# Nanobody mutations against an HTH arsR-type domain

The target is an HTH arsR-type domain-containing protein from Bacillota.

Target sequence: MLEGVKIEALSRLFKVFGEPTRIKILWALNVHELCVLDICEVLDMTKSAVSHQLSTLKEAKLVKSRREGKEVYYSLDDEHVKEIFETGIVHVSHRCREGEKE

Starting nanobody, numbered sequentially rather than by an antibody scheme: QVQLVESGGGLVQPGGSLRLSCAASGITVRNKLVGWYRQAPGKQRELVARSLDELLPNYADSVKGRFTISRDNDKSTVYLQMNSLKPEDTAVYYCNIYEFYSGGRPSRDSWGQGTQVTVSS

Co-folded model of the target and the binder:
């Protein structure tokens, strides 16, 4: 029972990770805390598209937000999210180099 | 005091290559949005290439596959490798570094003075 709930939660987490646009947003937030307009500029996306993706990421607890004045800033939700993302990047970087040799 | 100094421009034949450099002082390039823009005579300044990191570069359609933006964080330097140059690439090329808002410090754009690239037979 408890193990099945963890399997479902982990599966859902990786399904949210597995979308290229969300990966790009997570990468940007891994570099720096950003507001919506900053993310639009970094990724060349519309404000509505970015806001939609951030809502999905926040619901999945992959990002968090804070208000400073009239602006809302986003960052990775916790250190575990950052570690998962960074580990994944390292892994695919090795795979890309090995794939080129093959 | 922030200074961006572009170099590496010049006269080159069509099909040739150039590598532009942008030396930054008073500012680092790590974790910042860096870019190259160009302005041809009588035209508006346009984006050429921009990146936050090596995996997130954006290029103008006209330069995709020919130009590559990169950076060296330790040397505080931004590069633009330009291959297969065309007469249409003739312009003044400008380096840009955008600093995000951080800890009460407002965001800021920094610009260089530009370097001329001329592609002519």

Every structure and binding outcome here is predicted by computation, not measured.

## 1. Arg50 to Lys

Problem: What happens to binding when the nanobody's Arg50, in CDR2, becomes Lys?

Solution: It likely goes up. Both side chains hydrogen-bond to the backbone of target Glu41, but the salt bridge moves from Glu41 to target Asp44. Nanobody Asn58 also gains a hydrogen bond to Asp44, so better engagement of that acid may explain the gain. This candidate becomes the template, the design that later mutations build on.

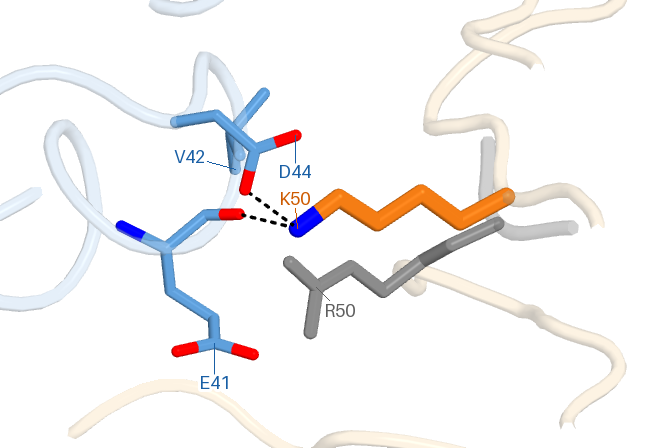
Arg50 (old, gray) to Lys (new, orange), with target Glu41, Val42 and Asp44 in blue. These views use one predicted model apiece and draw its polar contacts as dashes; some don't hold up in repeat predictions, and the text doesn't count them.

## 2. Leu33 to Ile, Asp53 to Asn

Problem: Would dropping this pair, in CDR1 and CDR2 respectively, mean missing a better binder?

Solution: No, predicted binding declines. Ile33 still packs against target Glu41 and Val42, while Asn53 touches target Trp27 without Asp's hydrogen bond. Either mutation could be responsible, and neither is kept.

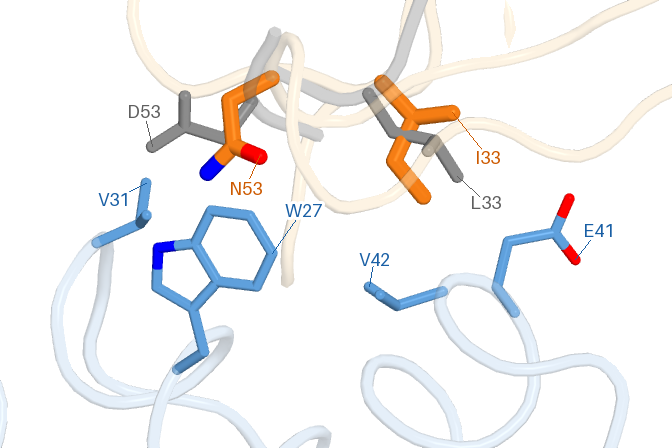
Leu33 to Ile and Asp53 to Asn, with target Trp27, Val31, Glu41 and Val42.

## 3. Asn31 to Ala, Tyr98 to Lys

Problem: Do these mutations, in CDR1 and CDR3, disrupt association with the target?

Solution: No, they are predicted to promote it. Ala31 only grazes target Val31, where Asn rested. Position 98 trades a hydrogen bond to target Asp38 for a salt bridge with target Glu41. A positive charge plausibly suits this acidic helix, although the pair shares the credit. Both join the template.

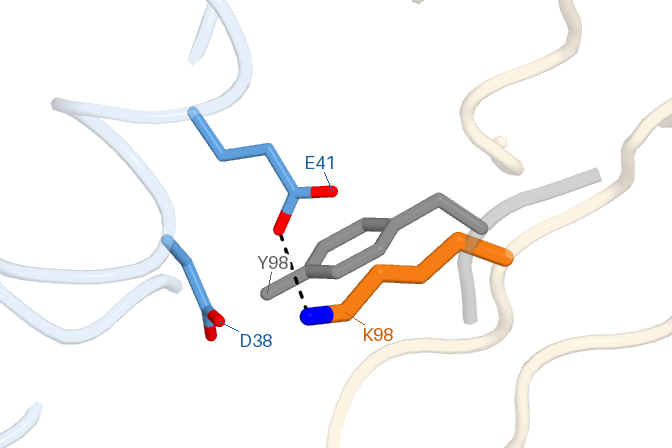
Tyr98 to Lys, with target Asp38 and Glu41.

## 4. Leu55 to Tyr, Tyr101 to His

Problem: What do these CDR2 and CDR3 mutations do to affinity?

Solution: Predicted affinity holds about steady. Tyr55 keeps target Trp27 but loses target Ile89. His101 leaves target Glu68, hydrogen-bonds to Asp38 and nestles against Cys35, Leu37, Glu71 and Tyr73. Nanobody Lys98 loses its salt bridge, so gains and losses may cancel. The template stands.

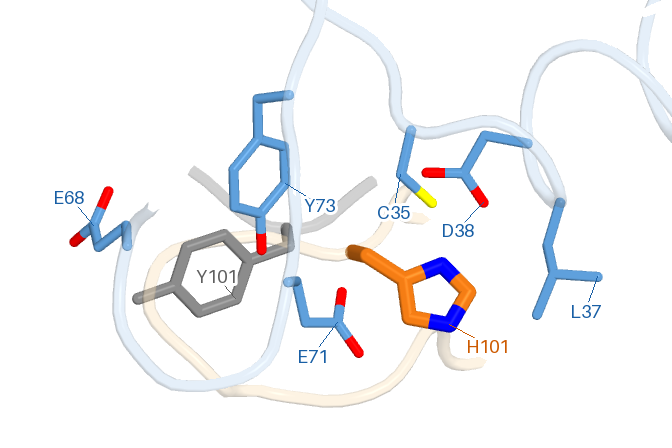
Tyr101 to His, with target Cys35, Leu37, Asp38, Glu68, Glu71 and Tyr73.

## 5. Tyr101 to Val

Problem: Does Val at position 101 strengthen or weaken the complex?

Solution: It is predicted to weaken it. Tyr hydrogen-bonds to Glu68 and lies against Tyr73, both on the target's strands. Short, nonpolar Val cannot make that bond and scarcely reaches Tyr73, which probably explains the loss. Tyr stays.

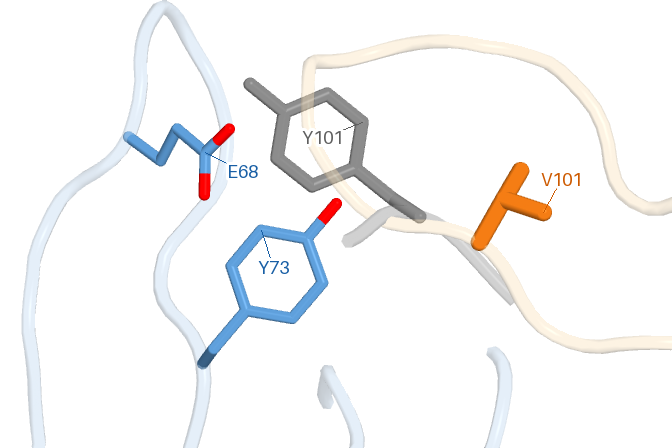
Tyr101 to Val, with target Glu68 and Tyr73.

## 6. Leu33 to Ile

Problem: What happens to binding with Ile33 alone?

Solution: It likely falls sharply. Ile keeps target Val42 but loses Glu41, and nanobody Tyr101 comes away from target Glu68. Branching next to the backbone may fit poorly here. Ile33 kept its contacts in candidate 2, on an earlier template, so the mechanism is uncertain. Leu stays.

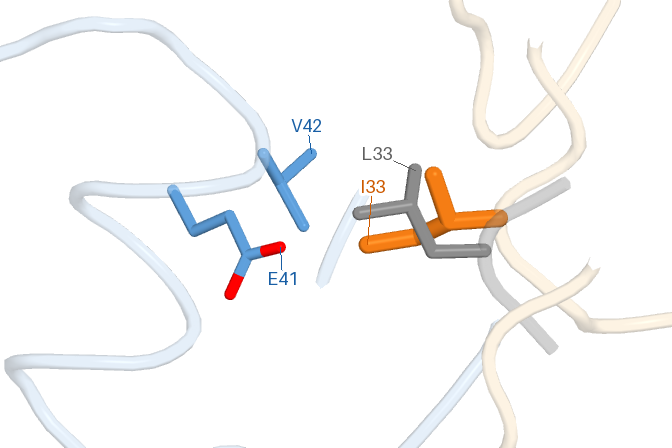
Leu33 to Ile, with target Glu41 and Val42.

## 7. Tyr101 to Ile

Problem: Would leaving Ile101 off the panel cost us a better binder?

Solution: No, binding is expected to decline. Like Val, Ile loses target Glu68 and only brushes Tyr73. A new backbone hydrogen bond from nanobody Gly104 to Tyr73 apparently cannot compensate. The template keeps Tyr.

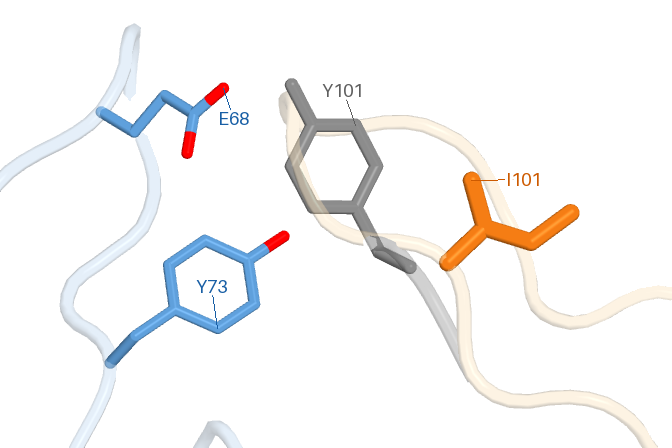
Tyr101 to Ile, with target Glu68 and Tyr73.

## 8. Asp53 to Met, Leu55 to Met

Problem: Do these CDR2 methionines disrupt association?

Solution: Yes, modelled association suffers. Met53 keeps target Val31 but loses both the hydrogen bond and the packing with Trp27. Met55 retains Trp27 and loses target Ile89. A looser hold around Trp27 is a possible cause, but the mutations cannot be separated. Neither is kept.

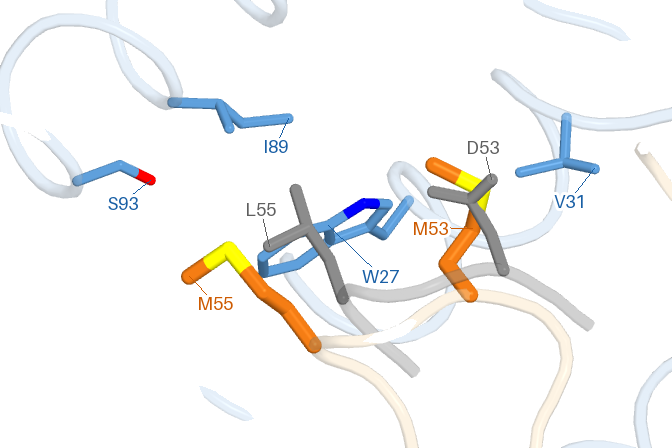
Asp53 and Leu55 to Met, with target Trp27, Val31, Ile89 and Ser93.

## 9. Asp53 to Glu, Phe100 to Leu

Problem: What does this CDR2 and CDR3 pair do to affinity?

Solution: It greatly lowers predicted affinity. Phe100 covers target His32, Leu34, Asp38 and Val42, whereas the smaller Leu reaches only Leu34 and Asp38. Glu53 also loses target Trp27. Reduced coverage at both sites may contribute, and the template is unchanged.

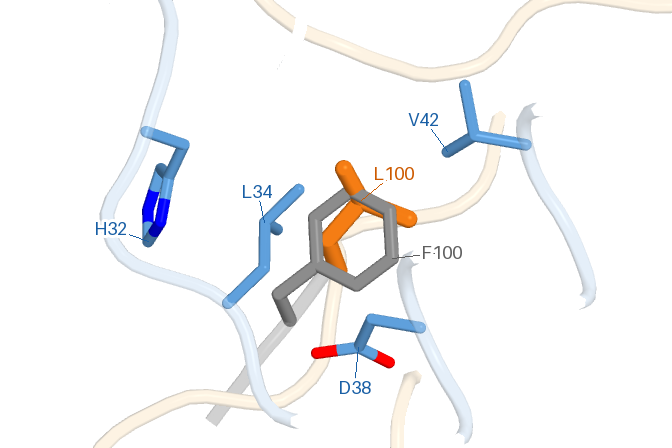
Phe100 to Leu, with target His32, Leu34, Asp38 and Val42.

## 10. Leu56 to Tyr, Phe100 to Trp

Problem: Do larger rings at these CDR2 and CDR3 sites strengthen or weaken the complex?

Solution: They weaken it greatly in the prediction. Leu56 fits among target Lys24, Trp27, Ala28 and Leu43, but Tyr touches only Trp27. Trp100 keeps Phe's partners, yet nanobody Leu33 loses target Val42, and nanobody Asp109 sits near the like-charged target Glu41. Either ring might displace the loops. Both are set aside.

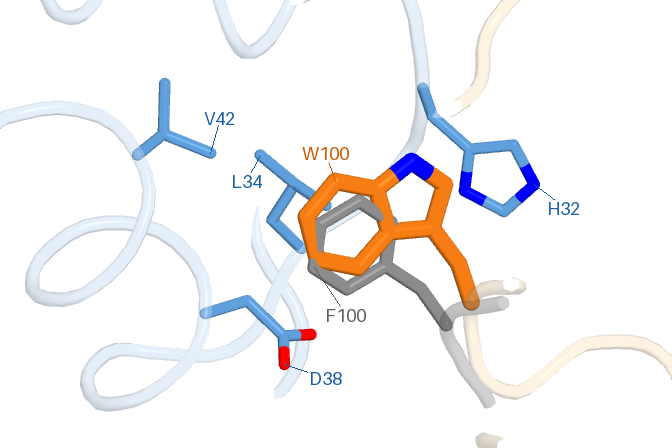
Phe100 to Trp, with target His32, Leu34, Asp38 and Val42.

## 11. Leu56 to Ile

Problem: What happens to binding in the Ile56 variant?

Solution: It likely stays put. Ile meets the same target residues as Leu, suggesting that this helical patch accepts either shape of a medium-sized hydrophobic side chain. The template retains Leu.

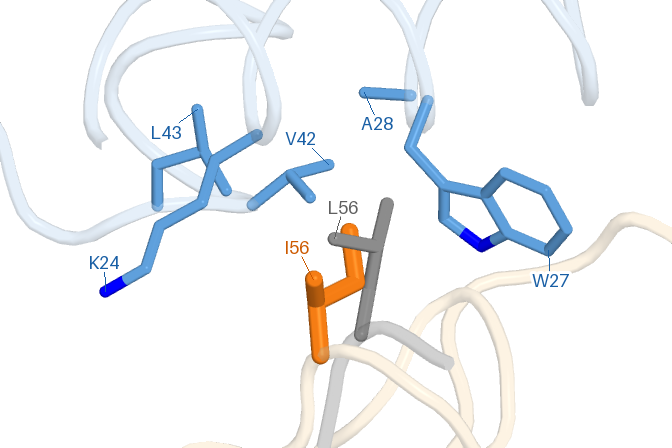
Leu56 to Ile, with target Lys24, Trp27, Ala28, Val42 and Leu43.

## 12. Leu55 to Gln, Asp109 to Arg

Problem: Would dropping this CDR2 and CDR3 pair mean missing a better binder?

Solution: Yes, it is predicted to bind better. Asp109 has no steady target contact, whereas Arg forms a salt bridge with target Glu41. Gln55 keeps target Trp27 and releases Ile89. Reversing a charge near the acidic helix is an appealing explanation, but neither mutation is tested alone. Both enter the template.

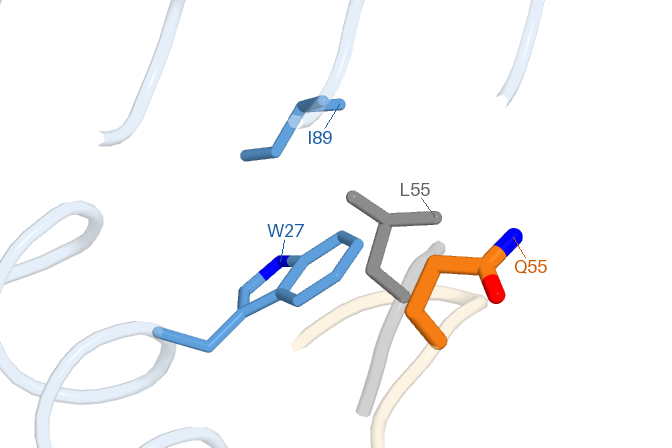
Leu55 to Gln, with target Trp27 and Ile89.

## 13. Lys50 to Arg

Problem: Does restoring Arg50 disrupt association?

Solution: No, predicted association is about the same. The hydrogen bond to the target backbone persists, and the salt bridge returns from Asp44 to Glu41. Lys's advantage in candidate 1 thus seems to depend on the surrounding sequence. Lys stays.

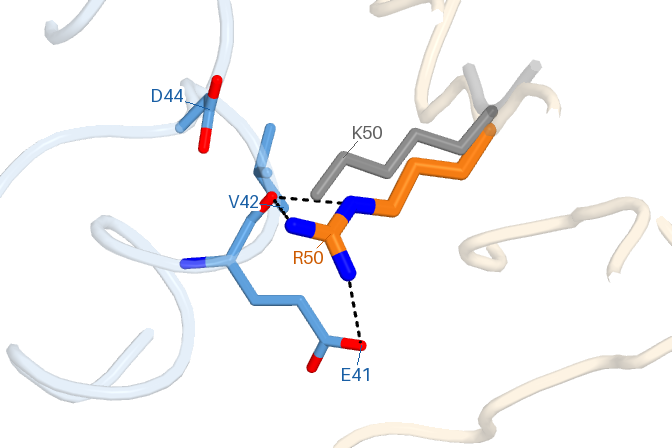
Lys50 to Arg, with target Glu41, Val42 and Asp44.

## 14. Ser102 to Lys

Problem: What does this CDR3 mutation do to affinity?

Solution: Nothing meaningful is predicted. Both side chains merely skim target His32, and Lys finds no acidic partner. Extra positive charge apparently needs the right placement. Ser remains.

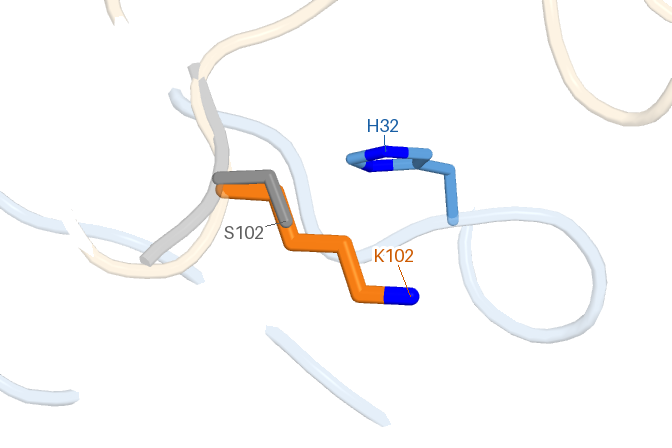
Ser102 to Lys, with target His32.

## 15. Asp53 to Ser

Problem: Does Ser53 strengthen or weaken the complex?

Solution: It is expected to do neither. Ser gives up the hydrogen bond to target Trp27 and makes only slight contact with Trp27 and Val31. That bond therefore looks dispensable here, which cautions against blaming its loss alone for candidates 2, 8 and 9. Asp is retained.

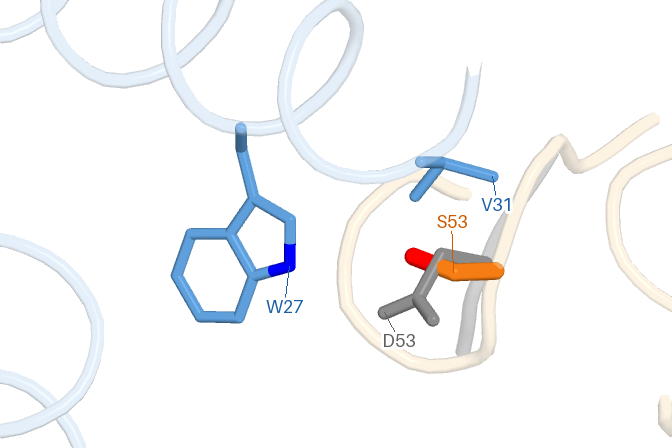
Asp53 to Ser, with target Trp27 and Val31.

## 16. Lys50 to Asn, Phe100 to Asn

Problem: What happens to binding with Asn at both positions?

Solution: It likely drops steeply. Short, neutral Asn50 loses the salt bridge to target Asp44 and hardly reaches Glu41. Polar Asn100 retains only target His32, and nanobody Tyr101 loses its hydrogen bond to target Glu68. Lost charge pairing and lost hydrophobic packing may both matter. Neither mutation is kept.

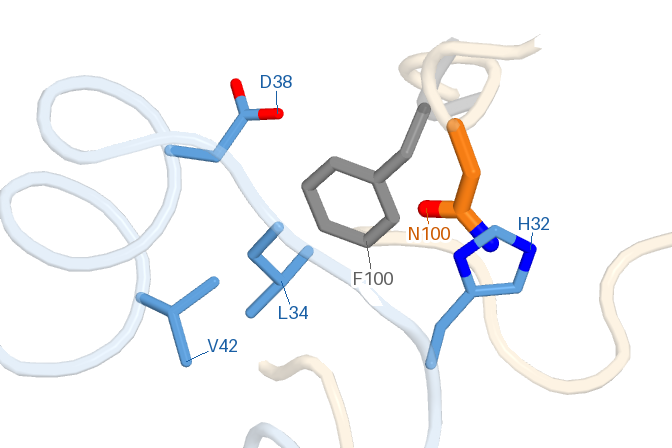
Phe100 to Asn, with target His32, Leu34, Asp38 and Val42.

## 17. Tyr101 to Arg

Problem: Would skipping Arg101 mean overlooking a better binder?

Solution: No, it is predicted to bind about the same. Arg replaces Tyr's hydrogen bond to target Glu68 with a salt bridge and still lies against Tyr73. Set beside Val and Ile, this suggests that reach and a polar tip matter more than a ring. Tyr stays.

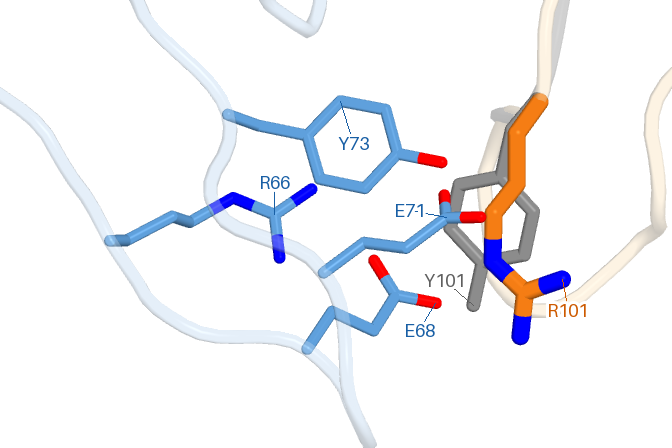
Tyr101 to Arg, with target Arg66, Glu68, Glu71 and Tyr73.

## 18. Lys50 to Phe, Phe100 to Leu

Problem: Does this pair disrupt association?

Solution: Yes, severely, according to the prediction. No reliable bound arrangement emerges, so contacts cannot explain the result. Phe50 cannot form Lys's salt bridge, and Leu100 covers less of the target in candidate 9, but their roles here remain conjecture. The template stands.

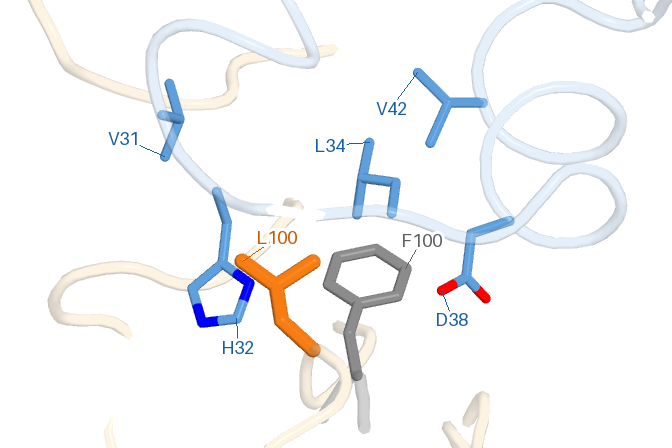
Phe100 to Leu, with target Val31, His32, Leu34, Asp38 and Val42.

## What this target wants

The best design is candidate 12, carrying Asn31 to Ala, Arg50 to Lys, Leu55 to Gln, Tyr98 to Lys and Asp109 to Arg. It is predicted to bind far better than the starting nanobody, with a confidently modelled interface.

Final sequence: QVQLVESGGGLVQPGGSLRLSCAASGITVRAKLVGWYRQAPGKQRELVAKSLDEQLPNYADSVKGRFTISRDNDKSTVYLQMNSLKPEDTAVYYCNIKEFYSGGRPSRRSWGQGTQVTVSS

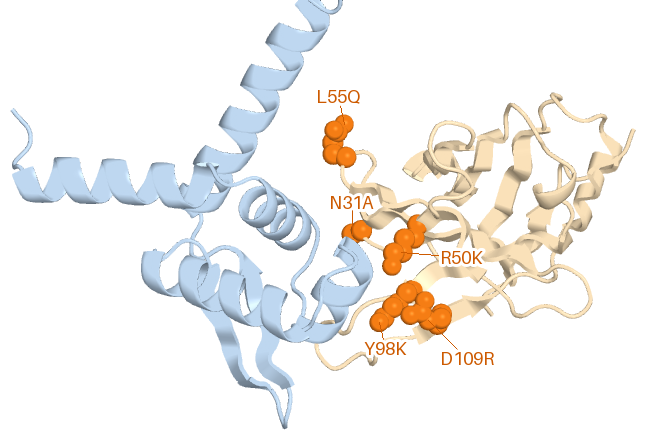
The final complex, with the target pale blue, the nanobody pale orange and side chains that differ from the start as orange spheres.

The predictions favor positive side chains facing the target's acids. Nanobody Lys50 pairs with Asp44, Lys98 with Asp38 and Glu41, and Arg109 with Glu41. Arg also serves at position 50, while a charge without a partner, as at 102, adds little.

They also favor closely fitted hydrophobic packing: nanobody Leu33 on target Glu41 and Val42, Leu or Ile at 56 beside target Trp27 and Ala28, and Phe100 across target His32, Leu34, Asp38 and Val42. Nanobody Leu52, never varied, rests on target Ala28, Val31 and Val42. Position 101 suits Tyr or Arg, which reach target Glu68 and Tyr73, and position 53 accepts Asp or Ser.

The predictions argue against Ile at 33 and Val or Ile at 101. Replacing Phe100, removing the charge at 50, or placing a large ring at 56 also looks risky, although those changes are seen only in pairs.